# Side-chain swaps in a nanobody against a Yersiniaceae immunity protein

The target was a contact-dependent growth inhibition system immunity protein from Yersiniaceae.

Target sequence: MGNFSALEHLIQIYFGQDYYEITGATTIAGVMAFYLQDNPPSQIETLISDIAEFTAAYPNTLDDELNTRWGDDFSPELWGTTPQGFLYDVQNLALQHQG

Starting nanobody, numbered sequentially along the chain: QGQLVESGGGLVQPGGSLRLSCADAGSLFYAYSMGWYRQAPGKERELVARIILFYGPEYADFVKGRFTISRDNAKSTLYLQMNSLKPEDTAMYYCAKELGPSGLRPQYYWGQGTRVTVSA

Predicted starting complex, target first:
Amino acid sequence: MGNFSALEHLIQIYFGQDYYEITGATTIAGVMAFYLQDNPPSQIETLISDIAEFTAAYPNTLDDELNTRWGDDFSPELWGTTPQGFLYDVQNLALQHQG
Amino acid sequence: QGQLVESGGGLVQPGGSLRLSCADAGSLFYAYSMGWYRQAPGKERELVARIILFYGPEYADFVKGRFTISRDNAKSTLYLQMNSLKPEDTAMYYCAKELGPSGLRPQYYWGQGTRVTVSA
């Protein structure tokens, strides 16, 4: 089982139960805007790598794996998306910031 | 500007084949969702094929098995193998990196394009 510590940090801190207190935002794009300003470029690059590795490791079981790891604290459905949509949006926003 | 350079276009007879390449001089190539788009004179730019981060390739309906998109992360290059070319495939072909959230019109970094002409 891979570590994925940057992805875990994003999910548990910025998309966890205290997301509004931490970020002041209620959308994925808003939370990500805060995250990207709040973290150094090296952490953001690790997040990009983690998402790529996570999706490559679990191509057919992405939603099960995300739920097993972080489902107690995080539900993409409550954010109006799927696990795949969430990871796609987060990755693209991070790449746009870094690029 | 985007750091994408397309090549491999040219003049080909109907039924012929071409392989388009899109070299990315930037970093983090492996992490992008990317695609090929085309624009014929007087028409809007349209999707041809895309590779999404965690799914296999998607193709426009008009492709119907004739084209294959692929990527080589070691060479930071996206490819479009085009077989059984038809005159209606004549267009400028663009490589793009997809950015931004899926629920809005995504932003793109575009290459400058490579011209494909299919003519008897």

All structures and outcomes here were computed, and none was measured in an experiment.

## S102K

Computed against the starting design, S102K in CDR3 was negative for binding. Neither nanobody could be placed reliably on the target, so no contact explained the difference. The start remained the current lead.

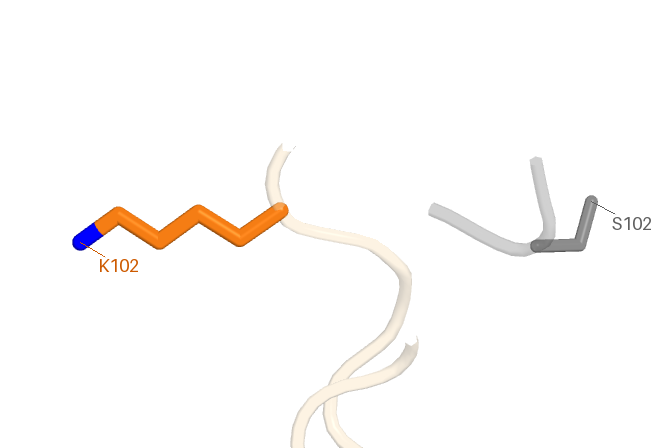
S102K, with the old binder overlaid on the new pose, the old side chain gray and the new orange; target residues, blue elsewhere, are too distant to draw. Throughout, dashed lines are the polar contacts of just the one model drawn; the text follows the consensus of the predictions, so the two can differ.

## G100S

For G100S, the predicted binding verdict was favorable. The nanobody now had a credible pose, with this CDR3 serine grazing target Y88 and N92. Such light contact suggested that replacing the flexible glycine helped mainly by steadying the loop. This variant became the current lead.

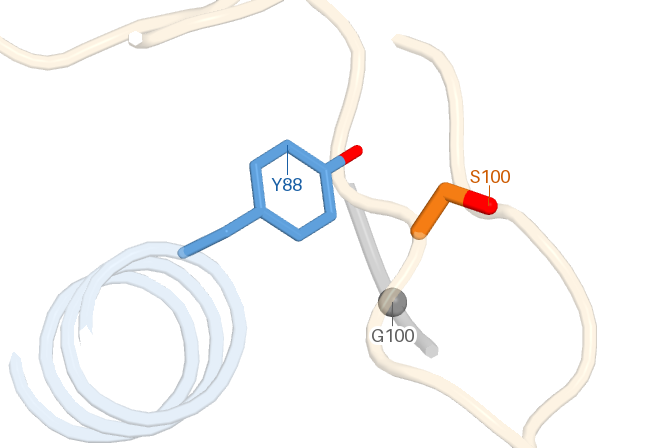
G100S beside target Y88, with the old binder overlaid on the new pose.

## S102R

Against the current lead, the S102R variant lost heavily on predicted affinity. The CDR3 serine had hydrogen-bonded to target D89 through both backbone and side chain, whereas arginine left the pose uncertain. A positive charge might seem suited to an aspartate, but the long side chain probably did not fit.

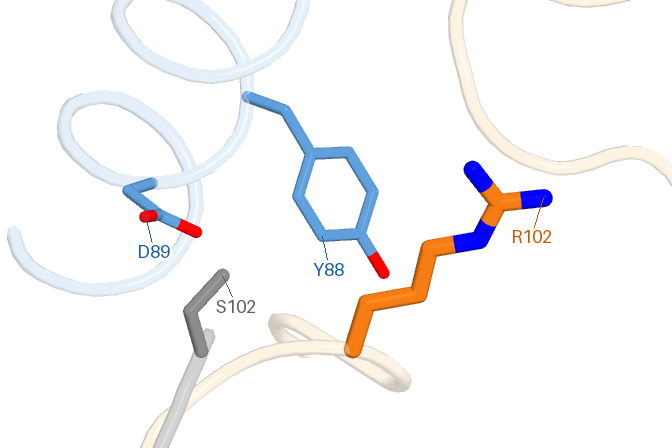
S102R overlaid on the earlier pose, with target Y88 and D89.

## I52M, L99I and P101N

The binder bearing I52M, L99I and P101N was predicted to stick far worse than the current lead. I52 in CDR2 had rested on target Y88. In CDR3, L99 had lain against target N92, L95 and Q96, and P101 against target N92 and L93. With all three nonpolar side chains altered, no reliable pose remained, and no single swap could be blamed.

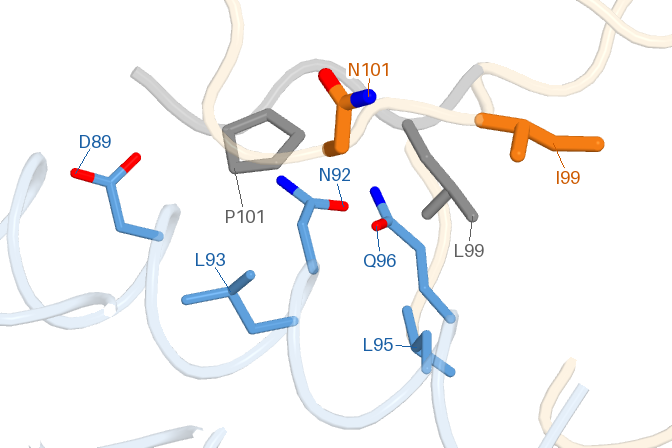
P101N and L99I with target D89, N92, L93, L95 and Q96.

## F54L, L99E and S102I

Together, F54L, L99E and S102I amounted to a large downgrade in modelled binding. The CDR2 ring of F54 had nestled among target I51, T55, L87, Y88 and Q91. The variant, which could not be placed with confidence, shrank that side chain, put a charge where binder L99 had met target L95, and removed the hydroxyl bonded to target D89. Any of these could have hurt.

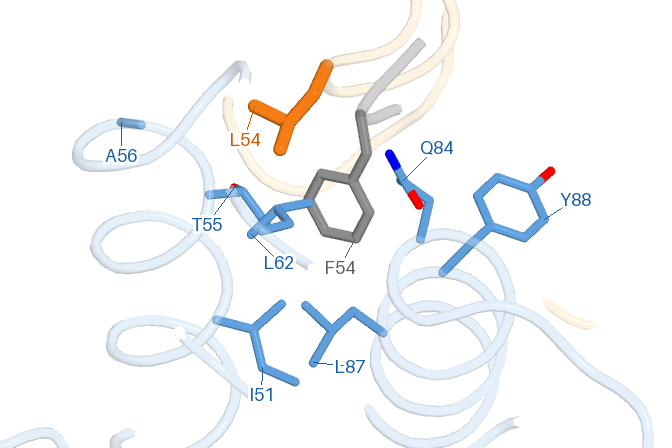
F54L overlaid on the earlier pose, with target residues including I51, T55, L87 and Y88.

## Y55S

For the Y55S variant, predicted affinity fell far below that of the current lead. This CDR2 tyrosine had leaned on target Q84 and Y88 and hydrogen-bonded to the backbone of target G85. Serine gave no dependable pose, presumably because it kept a hydroxyl but lacked the ring's reach and surface.

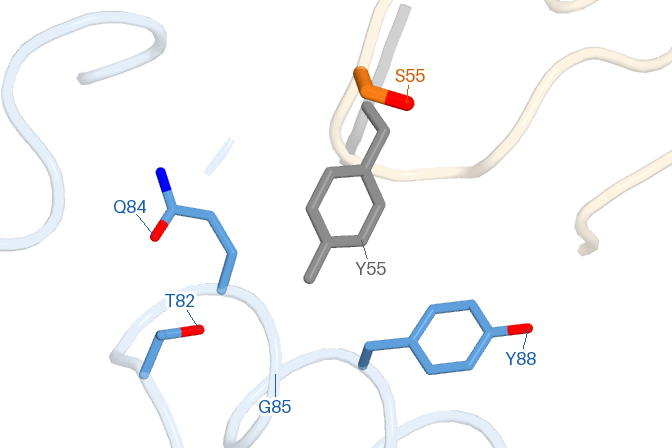
Y55S overlaid on the earlier pose, with target T82, Q84, G85 and Y88.

## P101V

Computed against the current lead, P101V was strongly positive for binding. The CDR3 proline had touched target N92 and L93, while valine lay against D89 and L93. Elsewhere, binder Y30 reached target S49 and the backbone of binder L99 bonded to target Q96, although binder Y55 lost its contacts with target G85 and Y88. Valine may have relieved proline's backbone constraint while keeping a compact, nonpolar side chain. The swap was carried forward.

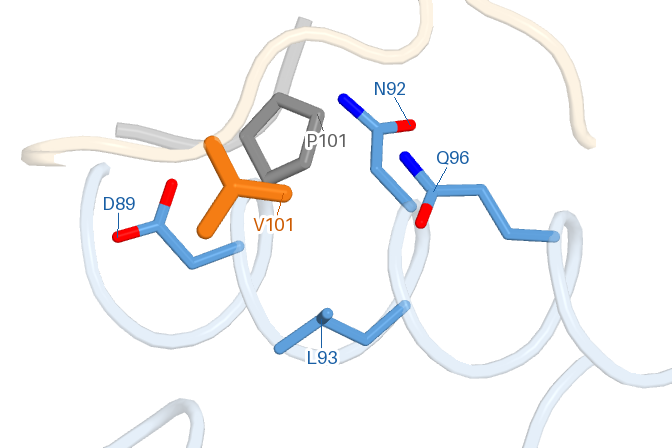
P101V with target D89, N92, L93 and Q96.

## A31G, S100F and V101L

For A31G, S100F and V101L together, the predicted verdict was strongly unfavorable. In CDR1, A31 had sat against target L95, whereas glycine only brushed target I48, Q91 and L95. Binder F100 kept the backbone bond to target N92 and added contact with Y88, while binder L101 traded target D89 for N92.

Binder Y30 also shifted from target A52 to I48, binder I52 left target Y88, and binder L99 lost its bond to target Q96. This suggested a wider disturbance of the fit, with no one swap isolated as its cause.

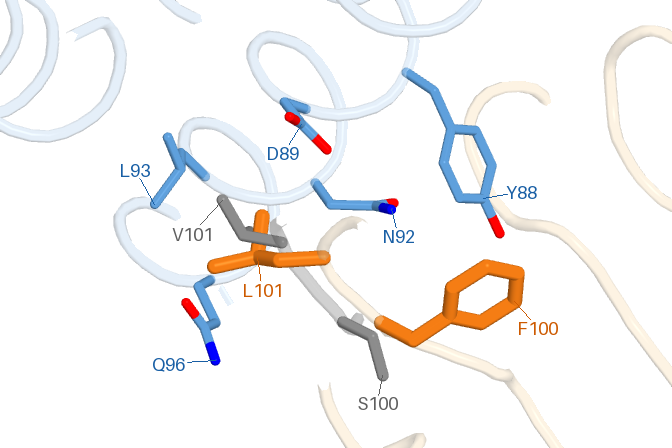
V101L and S100F with target Y88, D89, N92, L93 and Q96.

## R105E

Against the current lead, the R105E variant roughly tied on predicted affinity. Neither side chain at this CDR3 position made lasting contact with the target, which probably explained why reversing the charge mattered so little. The swap was not kept.

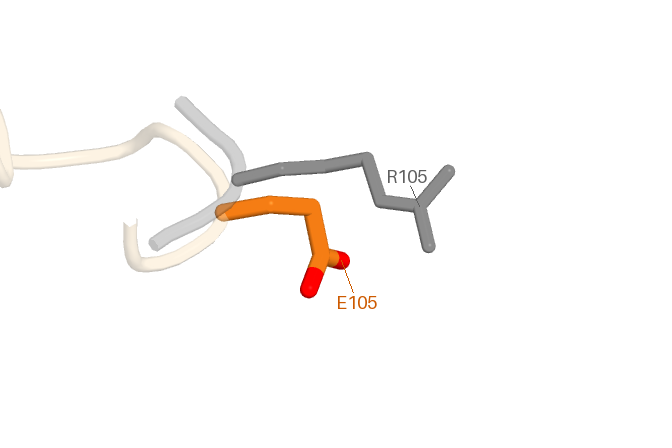
R105E, with no target residue near enough to draw.

## L99H

The binder bearing L99H was predicted to hold the target far less well than the current lead. Histidine retained the contacts with target N92 and Q96, including the backbone bond, but lost target L95. Binder L28 gained contact with target I48. The likely cost was replacing a hydrophobic leucine pairing with a more polar ring.

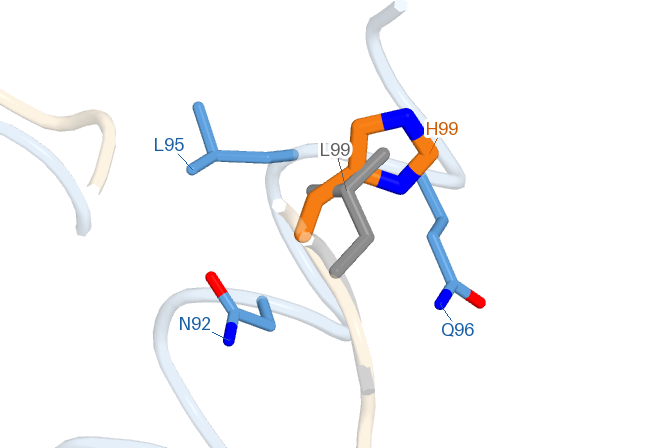
L99H with target N92, L95 and Q96.

## S100G

Restoring glycine with S100G was a large downgrade in modelled binding. The backbone bond to target N92 survived and binder Q1 reached target G99, but binder L99 again lost target L95. A looser CDR3 may have held that neighboring leucine less well, consistent with the earlier gain from serine.

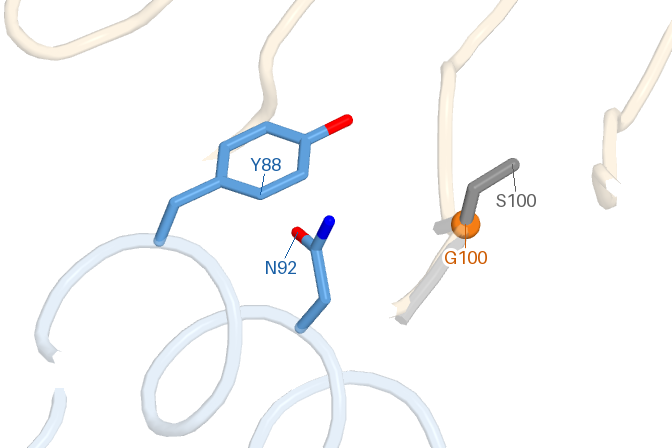
S100G with target Y88 and N92.

## L53V, P57I and S102A

For the variant with L53V, P57I and S102A, predicted affinity rose above that of the current lead. In CDR2, position 53 moved from target Q91 to Y88, while position 57 had no persistent contact before or after. Binder A102 gave up the side-chain bond to target D89 but kept the backbone one, so the hydroxyl appeared dispensable here.

Binder F54 gained contact with target Q91 and a backbone bond to target Q84, and binder Y30 reached target I48, though binder L99 lost its bond to target Q96. The three swaps were carried forward together, their separate contributions unknown.

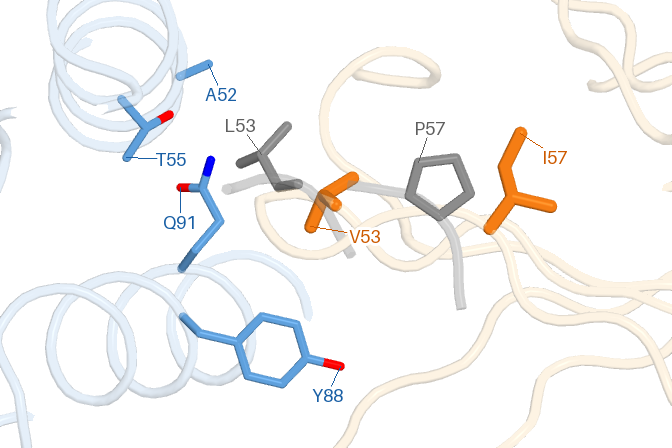
L53V and P57I with target A52, T55, Y88 and Q91.

## V101R

Computed against the current lead, V101R was strongly negative for binding. Valine had fitted against target D89 and L93, and arginine left no trustworthy pose. As at binder position 102, the nearby aspartate apparently could not compensate for a long, charged side chain.

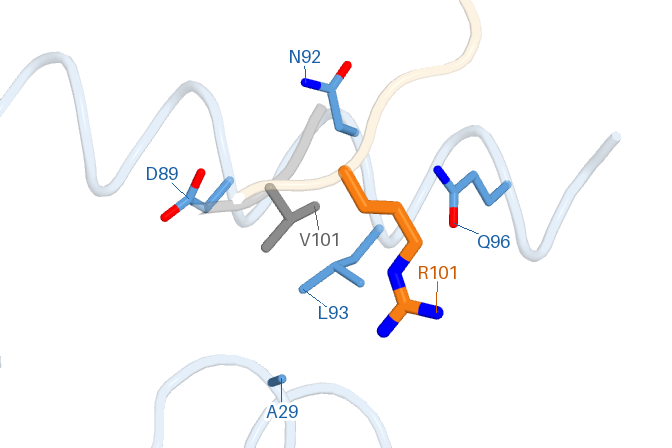
V101R with target A29, D89, N92, L93 and Q96.

## A31L, Y55Q and A102K

On A31L, Y55Q and A102K, the predicted binding verdict was strongly unfavorable. The binder's alanines had sat by target L95 and D89, and its tyrosine against target Q84 and Y88. The variant could not be placed reliably. Crowding at either small position or loss of the ring was plausible, but these effects could not be separated.

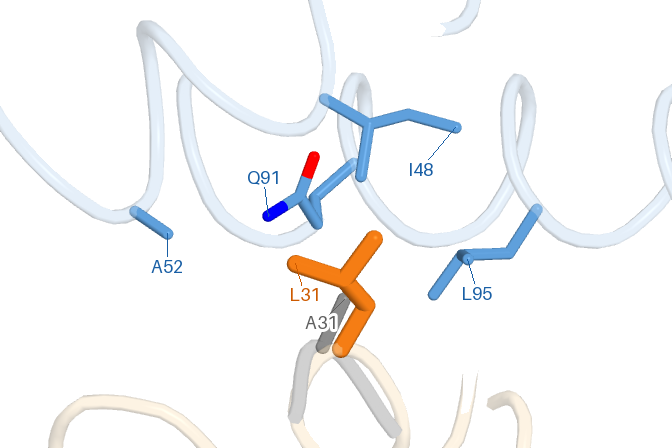
A31L overlaid on the earlier pose, with target I48, A52, Q91 and L95.

## S100D

Against the current lead, the S100D variant came out about even on predicted affinity. Aspartate lost serine's contact with target Y88 but preserved the backbone bond to target N92, suggesting that either small polar residue could support the loop. Serine stayed.

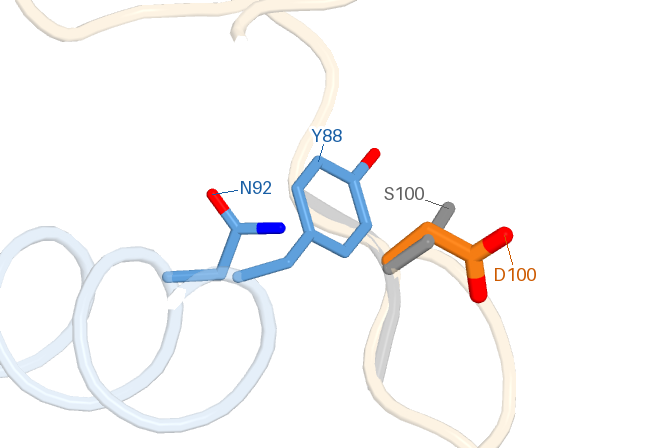
S100D with target Y88 and N92.

## L28F

The binder bearing L28F was predicted to stick about as well as the current lead. Both CDR1 side chains lay against target E45, I48 and L95, so the larger ring seemed to add nothing useful. Leucine stayed.

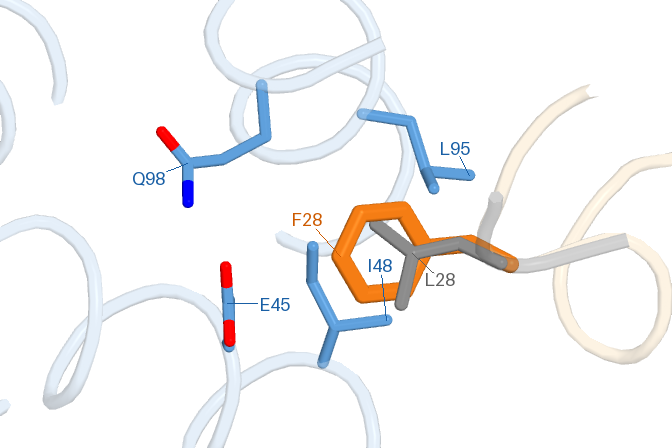
L28F with target E45, I48, L95 and Q98.

## The final design and what the predictions favored

The best design carried L53V, P57I, G100S, P101V and S102A. Its predicted binding was far better than the start's, and its interface was modelled with confidence.

Final sequence: QGQLVESGGGLVQPGGSLRLSCADAGSLFYAYSMGWYRQAPGKERELVARIIVFYGIEYADFVKGRFTISRDNAKSTLYLQMNSLKPEDTAMYYCAKELSVAGLRPQYYWGQGTRVTVSA

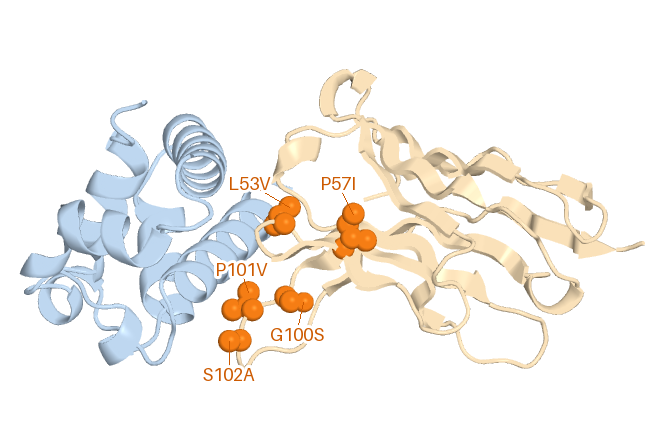
The final complex, with the target pale blue, the binder pale orange and side chains that differ from the start as orange spheres.

The predictions favored a largely nonpolar binder surface along the target helix from Q84 to Q96, with binder L28 and Y30 reaching the helix that carries target I48. In CDR2, they favored aromatic rings: F54 bridged both helices, though it was never swapped alone, and Y55 joined I52 and V53 around target Y88.

In CDR3, they favored leucine at 99 against target L95, a small polar residue at 100 with its backbone bonded to target N92, valine at 101 against target L93, and serine or alanine at 102 beside target D89. Binder positions 28 and 105 tolerated the swaps tried. The choices to avoid were glycine at 100, proline at 101, a polar replacement for L99, a short side chain at 55, and long basic residues at 101 or 102, however inviting target D89 looked.